# Editing a nanobody against an A/B barrel protein from Chara braunii

The starting design is a nanobody that lays its CDR3 loop along a strand of the target and reaches across to the neighbouring helices, with CDR1 and CDR2 touching nearby. The target is a stress-response A/B barrel domain-containing protein from Chara braunii, and the sequence shown may be just one domain of it.

Target: MLRHVALLEMKDGTPDSAVAGILTELESLKRTLPAEVKLVNYTFGQDAGLVPSGNAHVAVVADFEDEDGYRAYQSNAEHQAIIKNFIIPHLRKLTTSQFIIKA

Starting nanobody: QVQLVETGGGLVQAGGSLRLSCAASGNSYYIVDAGWYRQAPGKQRELVAAITGVGETVYADSVQGRFTISRDNAKNAVYLQMNSLTPEDTAVYFCNAELINIDSSGDPKDYWGQGTQVTVSS

A model of the two together, with the target as the first chain:
């Protein structure tokens, strides 16, 4: 199983509604991603505020059966539309990692 | 390597119009914030217009009402529509943009195009 993690740091002054909009679009995407994405788990959320500063504002965790599923996710048109229209306008920094999880 | 590619410069008569285009040439690179600058011979480079990722714009006083900056996220491009051109608009026009690569980690990075000549004849 392949786990993809994305951490989004938003620009200073990004409104709460923009963050809420990102999460809303990801909820919709979770329901519409096609079978070739081989999605096992898809969770995301706003930073809980447990650390005073330095945390990313949004975390996304996606689990795929294999690398082919991950590649299908990366090329998915609805996913790319969310990136272009909801994420990029507010994005300060993107940090990602992909790693193998053994059953 | 990613590049900003400018098009649309050239020679035009006073009162005419030109549309400049700026696009990122790399896969997975996206324009966050962008602007157009110009430099006439013997002068310092000056801001002409800028646009944010959310579409907010600013203009230099000398071009307000004549120039329009816009963006097309689907084409990953930024445009400058220049109307009612005068000889004082003659300059090399440069695209400046912050680009982010969505297939790697990192901050948006600042990039400059090579410049495109705009010449307005009387």
């Amino acid at each position: 199983m392949l786990r993809h993690v994305a951490l989004l740091e938003m620009k200073d002054g990004t409104p709460d509604s923009a963050v809420a909009g990102i999460l809303t679009e990801l909820e919709s995407l979770k329901r519409t991603l096609p079978a070739e994405v081989k999605l096992v788990n898809y969770t995301f959320g706003q930073d809980a505020g447990l650390v005073p500063s330095g945390n990313a504002h949004v975390a996304v965790v996606a689990d795929f059966e294999d690398e082919d599923g991950y590649r299908a996710y990366q090329s998915n048109a609805e996913h790319q539309a969310i990136i272009k229209n909801f994420i990029i306008p507010h994005l300060r920094k993107l940090t990602t990692s992909q790693f193998i999880i053994k059953a | 390597q990613v590049q900003l590619v400018e098009t649309g410069g050239g020679l035009v008569q006073a009162g005419g119009s030109l549309r400049l285009s700026c696009a990122a040439s790399g896969n997975s690179y996206y324009i966050v914030d962008a602007g157009w600058y110009r430099q006439a011979p013997g002068k310092q480079r000056e801001l002409v217009a800028a646009i944010t990722g959310v579409g907010e714009t600013v203009y230099a006083d000398s071009v307000q009402g004549r120039f329009t900056i816009s963006r097309d996220n689907a084409k990953n491009a930024v445009y400058l529509q220049m109307n009612s051109l005068t000889p004082e608009d003659t300059a090399v026009y440069f695209c400046n943009a912050e680009l982010i690569n969505i297939d790697s980690s990192g901050d948006p990075k600042d990039y400059w195009g090579q410049g495109t000549q705009v010449t307005v004849s009387s």

Residues are numbered sequentially along each chain, rather than by an antibody scheme. All structures and binding effects here come from computation, not experiment.

In CDR3, S105, G106, D107 and P108 follow the target's strand from T96 back to R92. Earlier in the loop, I100 rests on target L91, I102 meets target I83, and D103 hydrogen-bonds to target Q74. In CDR1, Y30 lies against target K84 and I88, while D33 forms a salt bridge with target K11. V54 in CDR2 touches target P89.

Each mutant is built on, and compared with, the best design so far, which we call the baseline.

## CDR3 along the target's strand

The first mutant carries P108->A, replacing a proline that leans on target R92. The result is a large predicted gain, and this becomes the baseline. A108 makes a backbone-to-backbone hydrogen bond with R92. Elsewhere, binder E98 gains a salt bridge to target K11 and I100 reaches target K93, while the V54 contact and the D103 hydrogen bond disappear. Proline has no backbone NH to donate, so removing it probably lets the loop pair more fully with the strand.

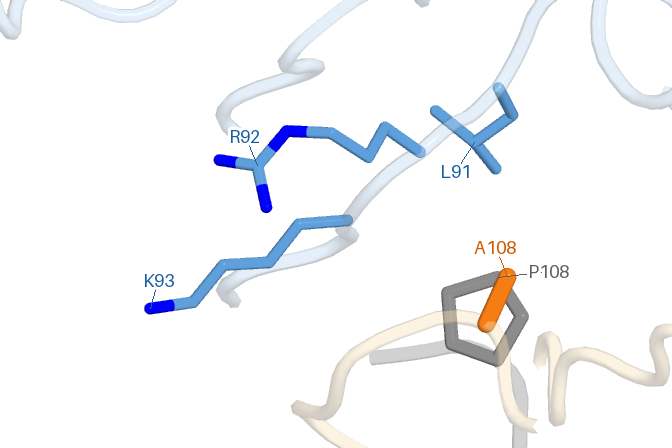
P108->A beside target L91, R92 and K93, with the old side chain in gray, the new one in orange and target residues in blue. In every panel, a dashed line is a polar contact in that particular model; the text counts only contacts that most of the models share.

S105->N changes the serine that hydrogen-bonds to the backbone of target T96. Predicted affinity decreases sharply. The asparagine keeps that bond and adds contact with target T95, so the contacts alone don't explain the loss. This part of the loop may have little tolerance for a larger side chain.

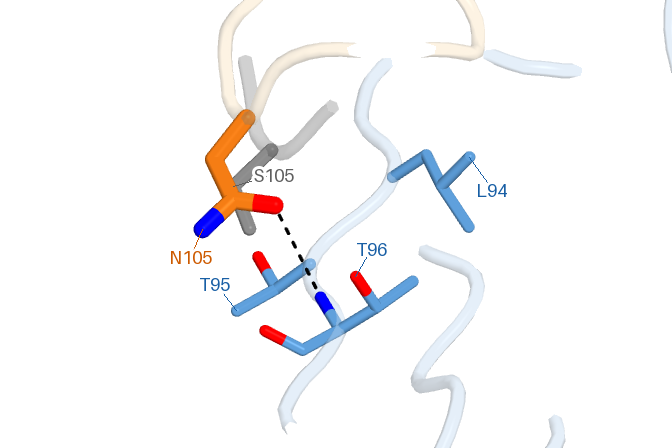
S105->N next to target L94, T95 and T96.

## The helical face and the patch around L91

D103->W replaces an aspartate that now only grazes target Q74. This mutant is predicted to bind better and is carried forward. The tryptophan settles against target Y73, Q74, H79 and I83, and A74 in the nanobody's framework gains a backbone hydrogen bond to target K84. A broad aromatic ring likely covers this partly aromatic, partly aliphatic surface in a way that a short, charged side chain cannot.

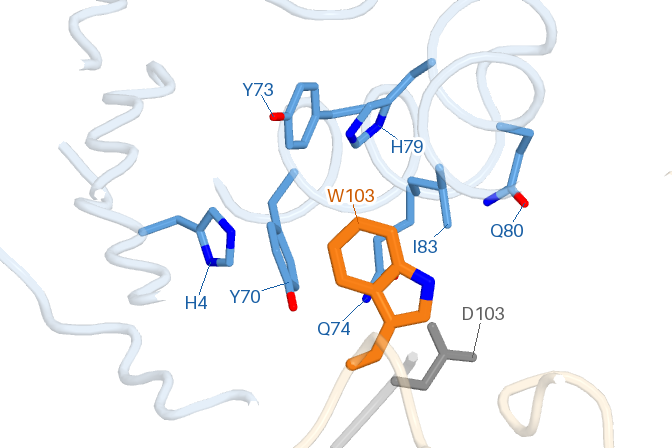
D103->W among target residues including Y73, Q74, H79 and I83.

The isoleucine changed by I100->M sits against target L91 and K93. With methionine there, predicted binding is weaker. The longer side chain keeps both contacts and extends to target I88 and L94, but touching more is not necessarily fitting better. Compact, branched isoleucine may suit the space more closely, and it has less flexibility to lose on binding.

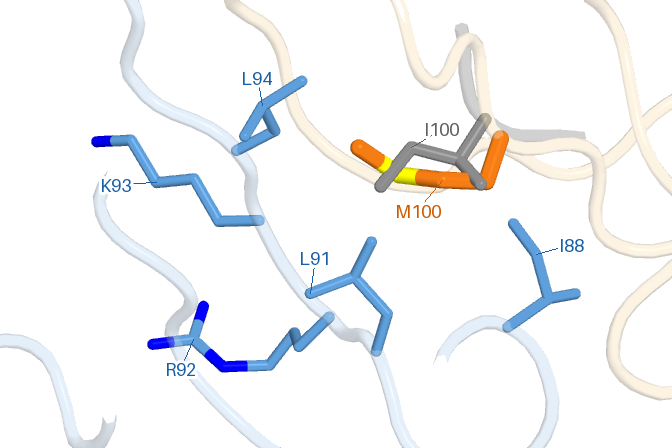
I100->M near target I88, L91, K93 and L94.

## K11 and the nearby hydrophobic surface

In CDR1, D33->P alters the aspartate that forms a salt bridge with target K11. The outcome is a large predicted loss. Proline hardly reaches the lysine, and a salt bridge that binder D107 makes with target R92 in this baseline also goes. Losing the charge pair probably matters, and proline may additionally strain the local backbone.

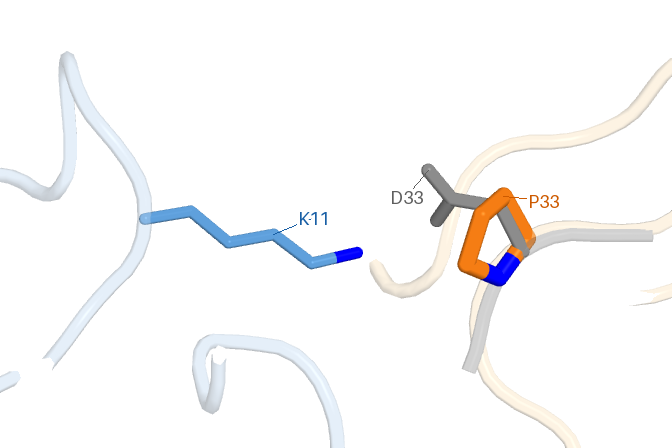
D33->P opposite target K11.

The next mutant combines I102->Y and S104->R. The isoleucine contacts target I83, while the serine only brushes target L94 and T96. Predicted affinity increases, and both edits join the baseline. Y102 spreads across target L8, I83, I87 and L91, and its neighbour W103 now also meets target H4 and Y70. R104 stays as peripheral as the serine was. Better coverage of hydrophobic surface by the aromatic pair is a plausible explanation, though neither edit is tested alone.

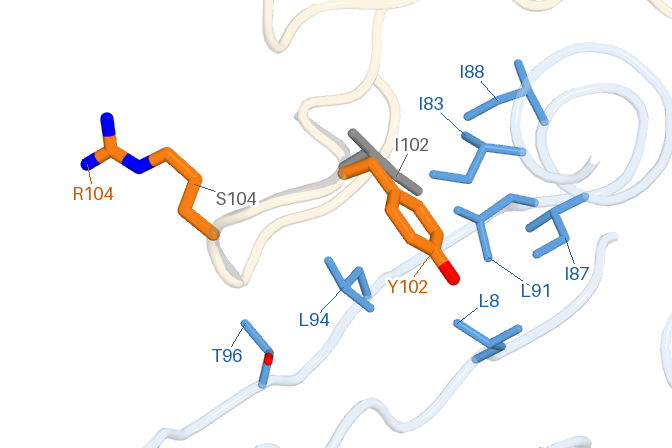
I102->Y and S104->R, with target L8, I83, I87, L91, L94 and T96.

## The strand edge and its CDR1 neighbours

I31->S and D107->Y arrive together, changing an isoleucine that skims target I88 and an aspartate that lies against target K93. The pair is predicted to bind much worse. S31 remains marginal, while Y107 touches target R92 and K93 and hydrogen-bonds to the latter. Those added contacts don't account for the result. Removing a negative charge beside two basic residues could be costly, or I31 could help shape CDR1.

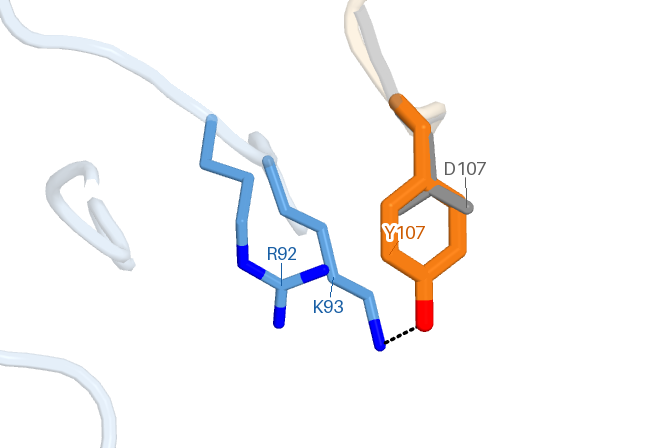
D107->Y alongside target R92 and K93.

S105->R returns to the serine bonded to the backbone of target T96. Predicted binding is far weaker. The complex has no reliable modelled arrangement, so there are no new contacts to read. As with asparagine, extra bulk is a possible cause, here with a positive charge added near an already basic strand.

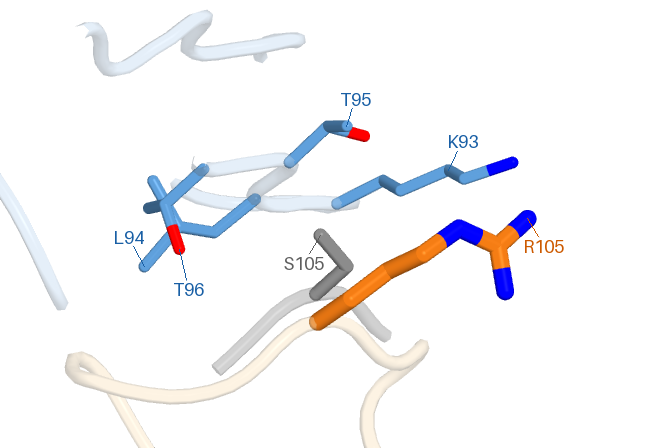
S105->R by the target strand from K93 to T96.

Another mutant pairs V32->D with A108->E. The valine lightly touches target K11, I88, P89 and L91, and the alanine makes the backbone bond to target R92. Together the edits give a large predicted loss. D32 forms a salt bridge with K11, but binder E98 loses its own, and E108 no longer makes the backbone bond. Binder I100 and D107 both leave target K93, although V54, I100 and Y102 pick up hydrophobic contacts. The loop appears to shift, suggesting that acids placed near basic residues cannot be relied on to make up for a disturbed fit.

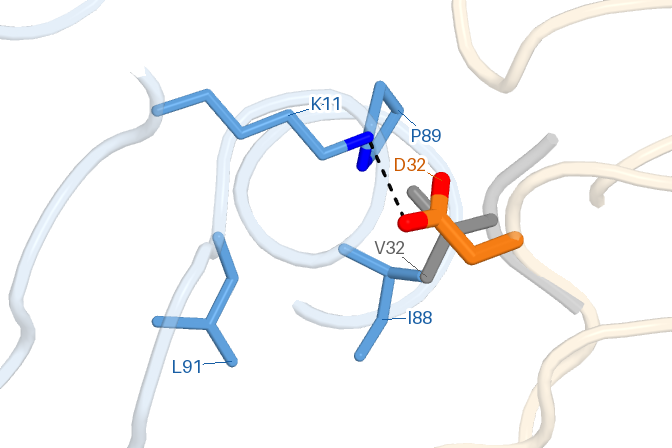
V32->D near target K11, I88, P89 and L91.

## The nonpolar centre and its rim

I100->F puts an aromatic ring in place of the isoleucine resting on target L91 and K93. Predicted affinity decreases steeply. Phenylalanine touches target I88 and the stretch from L91 to L94, but the A108 backbone bond and the E98 salt bridge are both lost. The ring probably wedges the loop away from its preferred position. Like methionine, it reaches more of the target without any predicted benefit.

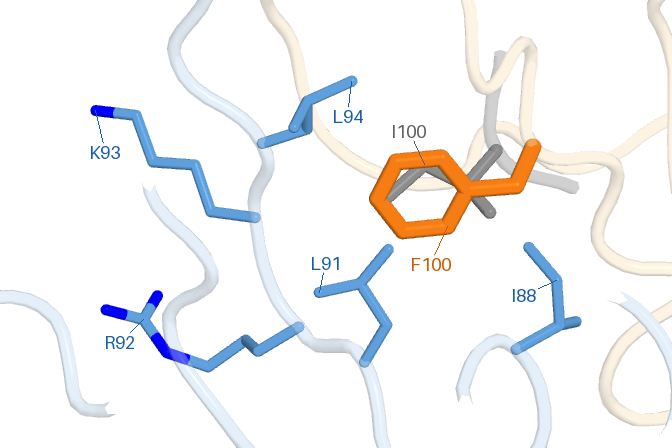
I100->F against target I88 and L91 through L94.

V32->F and W103->K change the valine near target K11 and L91 and the tryptophan nestled among target H4, Y70, Y73, Q74, H79 and I83. This mutant is predicted to bind far worse, and its placement on the target is uncertain. Trading a broad ring for a charged chain could undo the packing at 103, but crowding by F32 may also contribute.

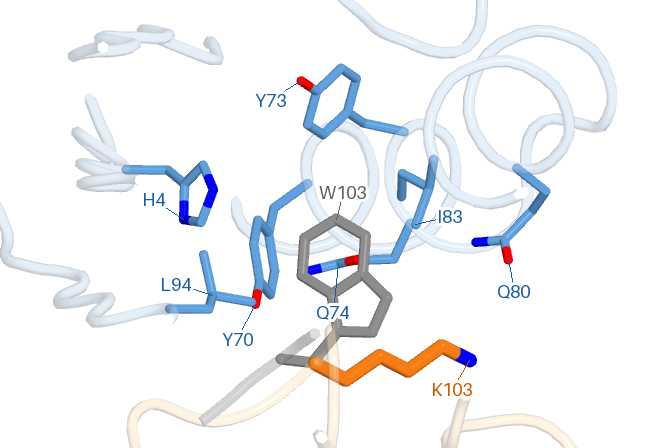
W103->K with target residues including H4, Y70, Y73, Q74 and I83.

With S105->M, a nonpolar side chain replaces the serine that bonds to target T96. The predicted loss is large, and no dependable binding arrangement emerges. Polar, charged and nonpolar replacements have now all fared badly here, which suggests that serine's small size, and perhaps its hydroxyl, suits the site.

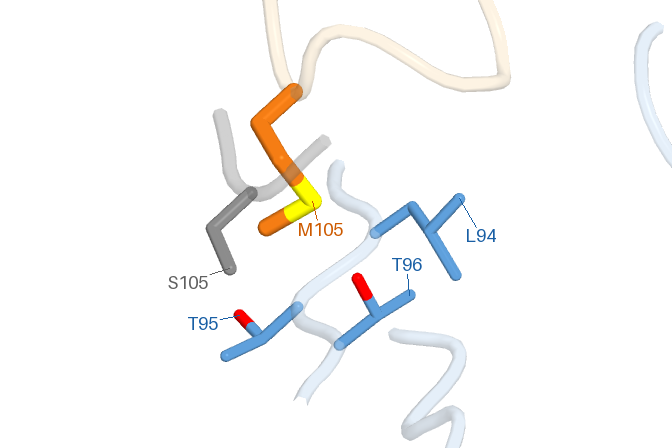
S105->M close to target L94, T95 and T96.

## The contacts around Q80 and K11

Y30->L comes with G53->L. In the baseline, the tyrosine hydrogen-bonds to target Q80 and lies across target I83, K84 and I88, while the CDR2 glycine just grazes target P89. Predicted binding is much weaker, and the model cannot place the mutant with confidence. Leucine lacks tyrosine's hydroxyl and flat ring, and replacing glycine could crowd or reshape CDR2. Either edit could be responsible.

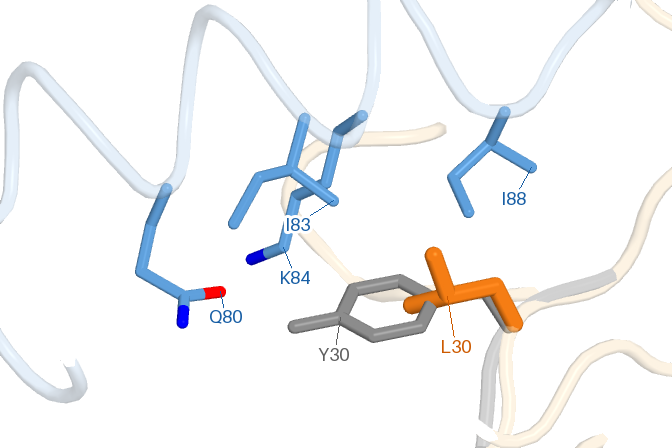
Y30->L, with the mutant laid onto the earlier design's pose, beside target Q80, I83, K84 and I88.

E98->K reverses the charge of the glutamate paired with target K11. Predicted affinity is essentially unchanged, and the baseline stays. K98 makes no lasting contact with the target, and binder W103 loses touch with target I83. The E98 salt bridge therefore seems dispensable, perhaps because binder D33 is still there to pair with the same lysine.

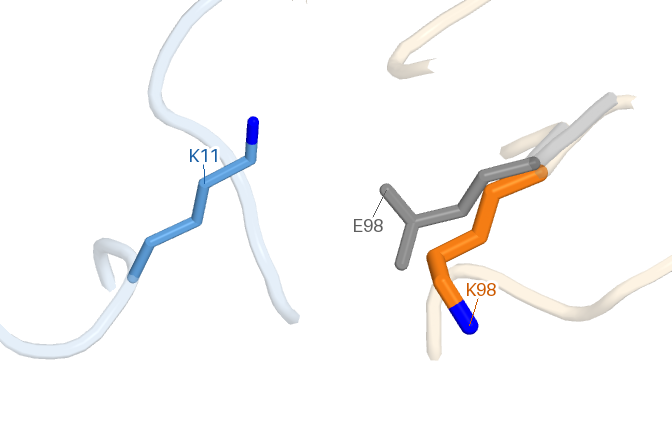
E98->K near target K11.

Y30->K and S105->E alter the tyrosine at target Q80, I83, K84 and I88 and the serine at target T96. Predicted affinity decreases greatly, with no trustworthy structure of the complex to inspect. A lysine could be repelled by target K84. However, every single edit at 105 has already brought a large predicted loss, so this pair says little about Y30 itself.

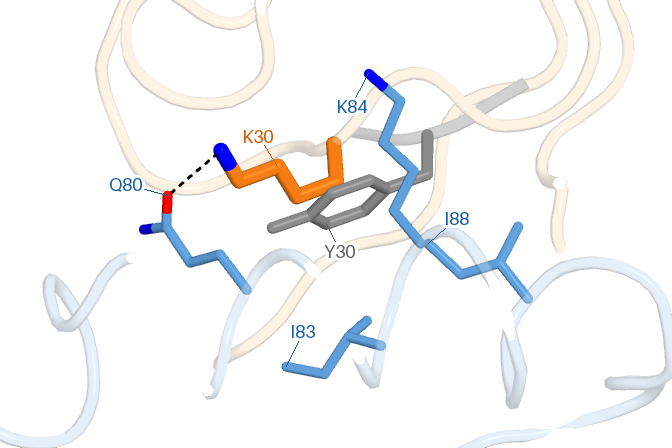
Y30->K facing target Q80, I83, K84 and I88.

## Across the interface, from the helices to K11

W103->M and A108->Q replace the tryptophan spread over the target's helical face and the alanine bonded to target R92. The mutant is predicted to bind much worse. Methionine keeps contact only with target Q74, and framework A74 loses its bond to target K84. Q108 preserves the backbone bond and leans on R92, while binder D107 gains a salt bridge to target K93. With the strand pairing intact, the lost aromatic packing is the likelier cause, though the edits are not separated.

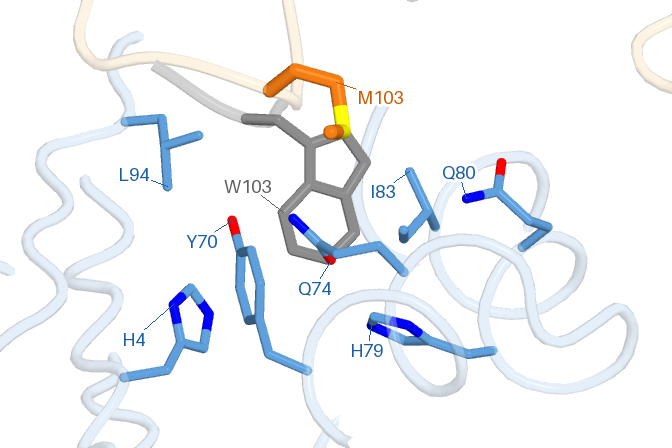
W103->M among target residues including H4, Y70, Q74, H79 and I83.

D33->F swaps the aspartate paired with target K11 for an aromatic ring. Predicted binding is weaker. Phenylalanine makes only glancing contact with the lysine, and a new contact between binder Y102 and target L94 evidently does not compensate. Both replacements at 33 remove the salt bridge and both are predicted losses, which points to a real preference in the model for an acid here.

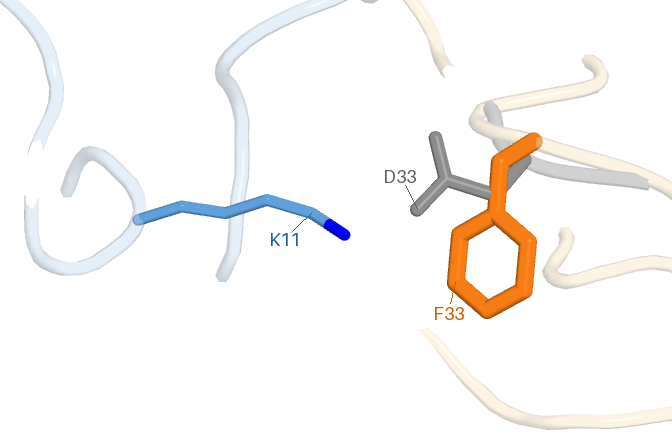
D33->F beside target K11.

## The whole interface

The best design overall carries P108->A, D103->W, I102->Y and S104->R. It is predicted to bind far better than the starting nanobody, and its interface is modelled with confidence.

Final nanobody: QVQLVETGGGLVQAGGSLRLSCAASGNSYYIVDAGWYRQAPGKQRELVAAITGVGETVYADSVQGRFTISRDNAKNAVYLQMNSLTPEDTAVYFCNAELINYWRSGDAKDYWGQGTQVTVSS

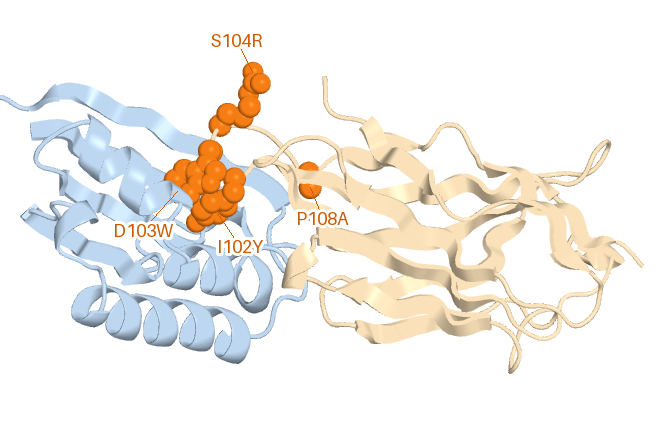
The final complex, with the target in pale blue, the nanobody in pale orange and the side chains that differ from the start as orange spheres.

Along the target's R92 to T96 strand, the predictions favor backbone pairing through binder G106 and A108, with a small serine at 105. They disfavor proline at 108 and every larger residue tried at 105. Beside target L91 and K93, they prefer isoleucine at binder position 100 to longer or bulkier side chains.

On the helical face, the predictions favor broad aromatics: tryptophan at 103 against target H4, Y70, Y73, Q74, H79 and I83, and probably tyrosine at 102 against target L8, I83, I87 and L91. Binder Y30 and D107 are reasonable to keep, though they are only ever changed alongside other edits.

At target K11, the predictions favor an acid at binder position 33, while the charge at 98 matters little. Overall, they favor a binder that pairs with the strand, covers the helices with aromatic rings and keeps that salt bridge, while avoiding extra bulk at 100 and 105.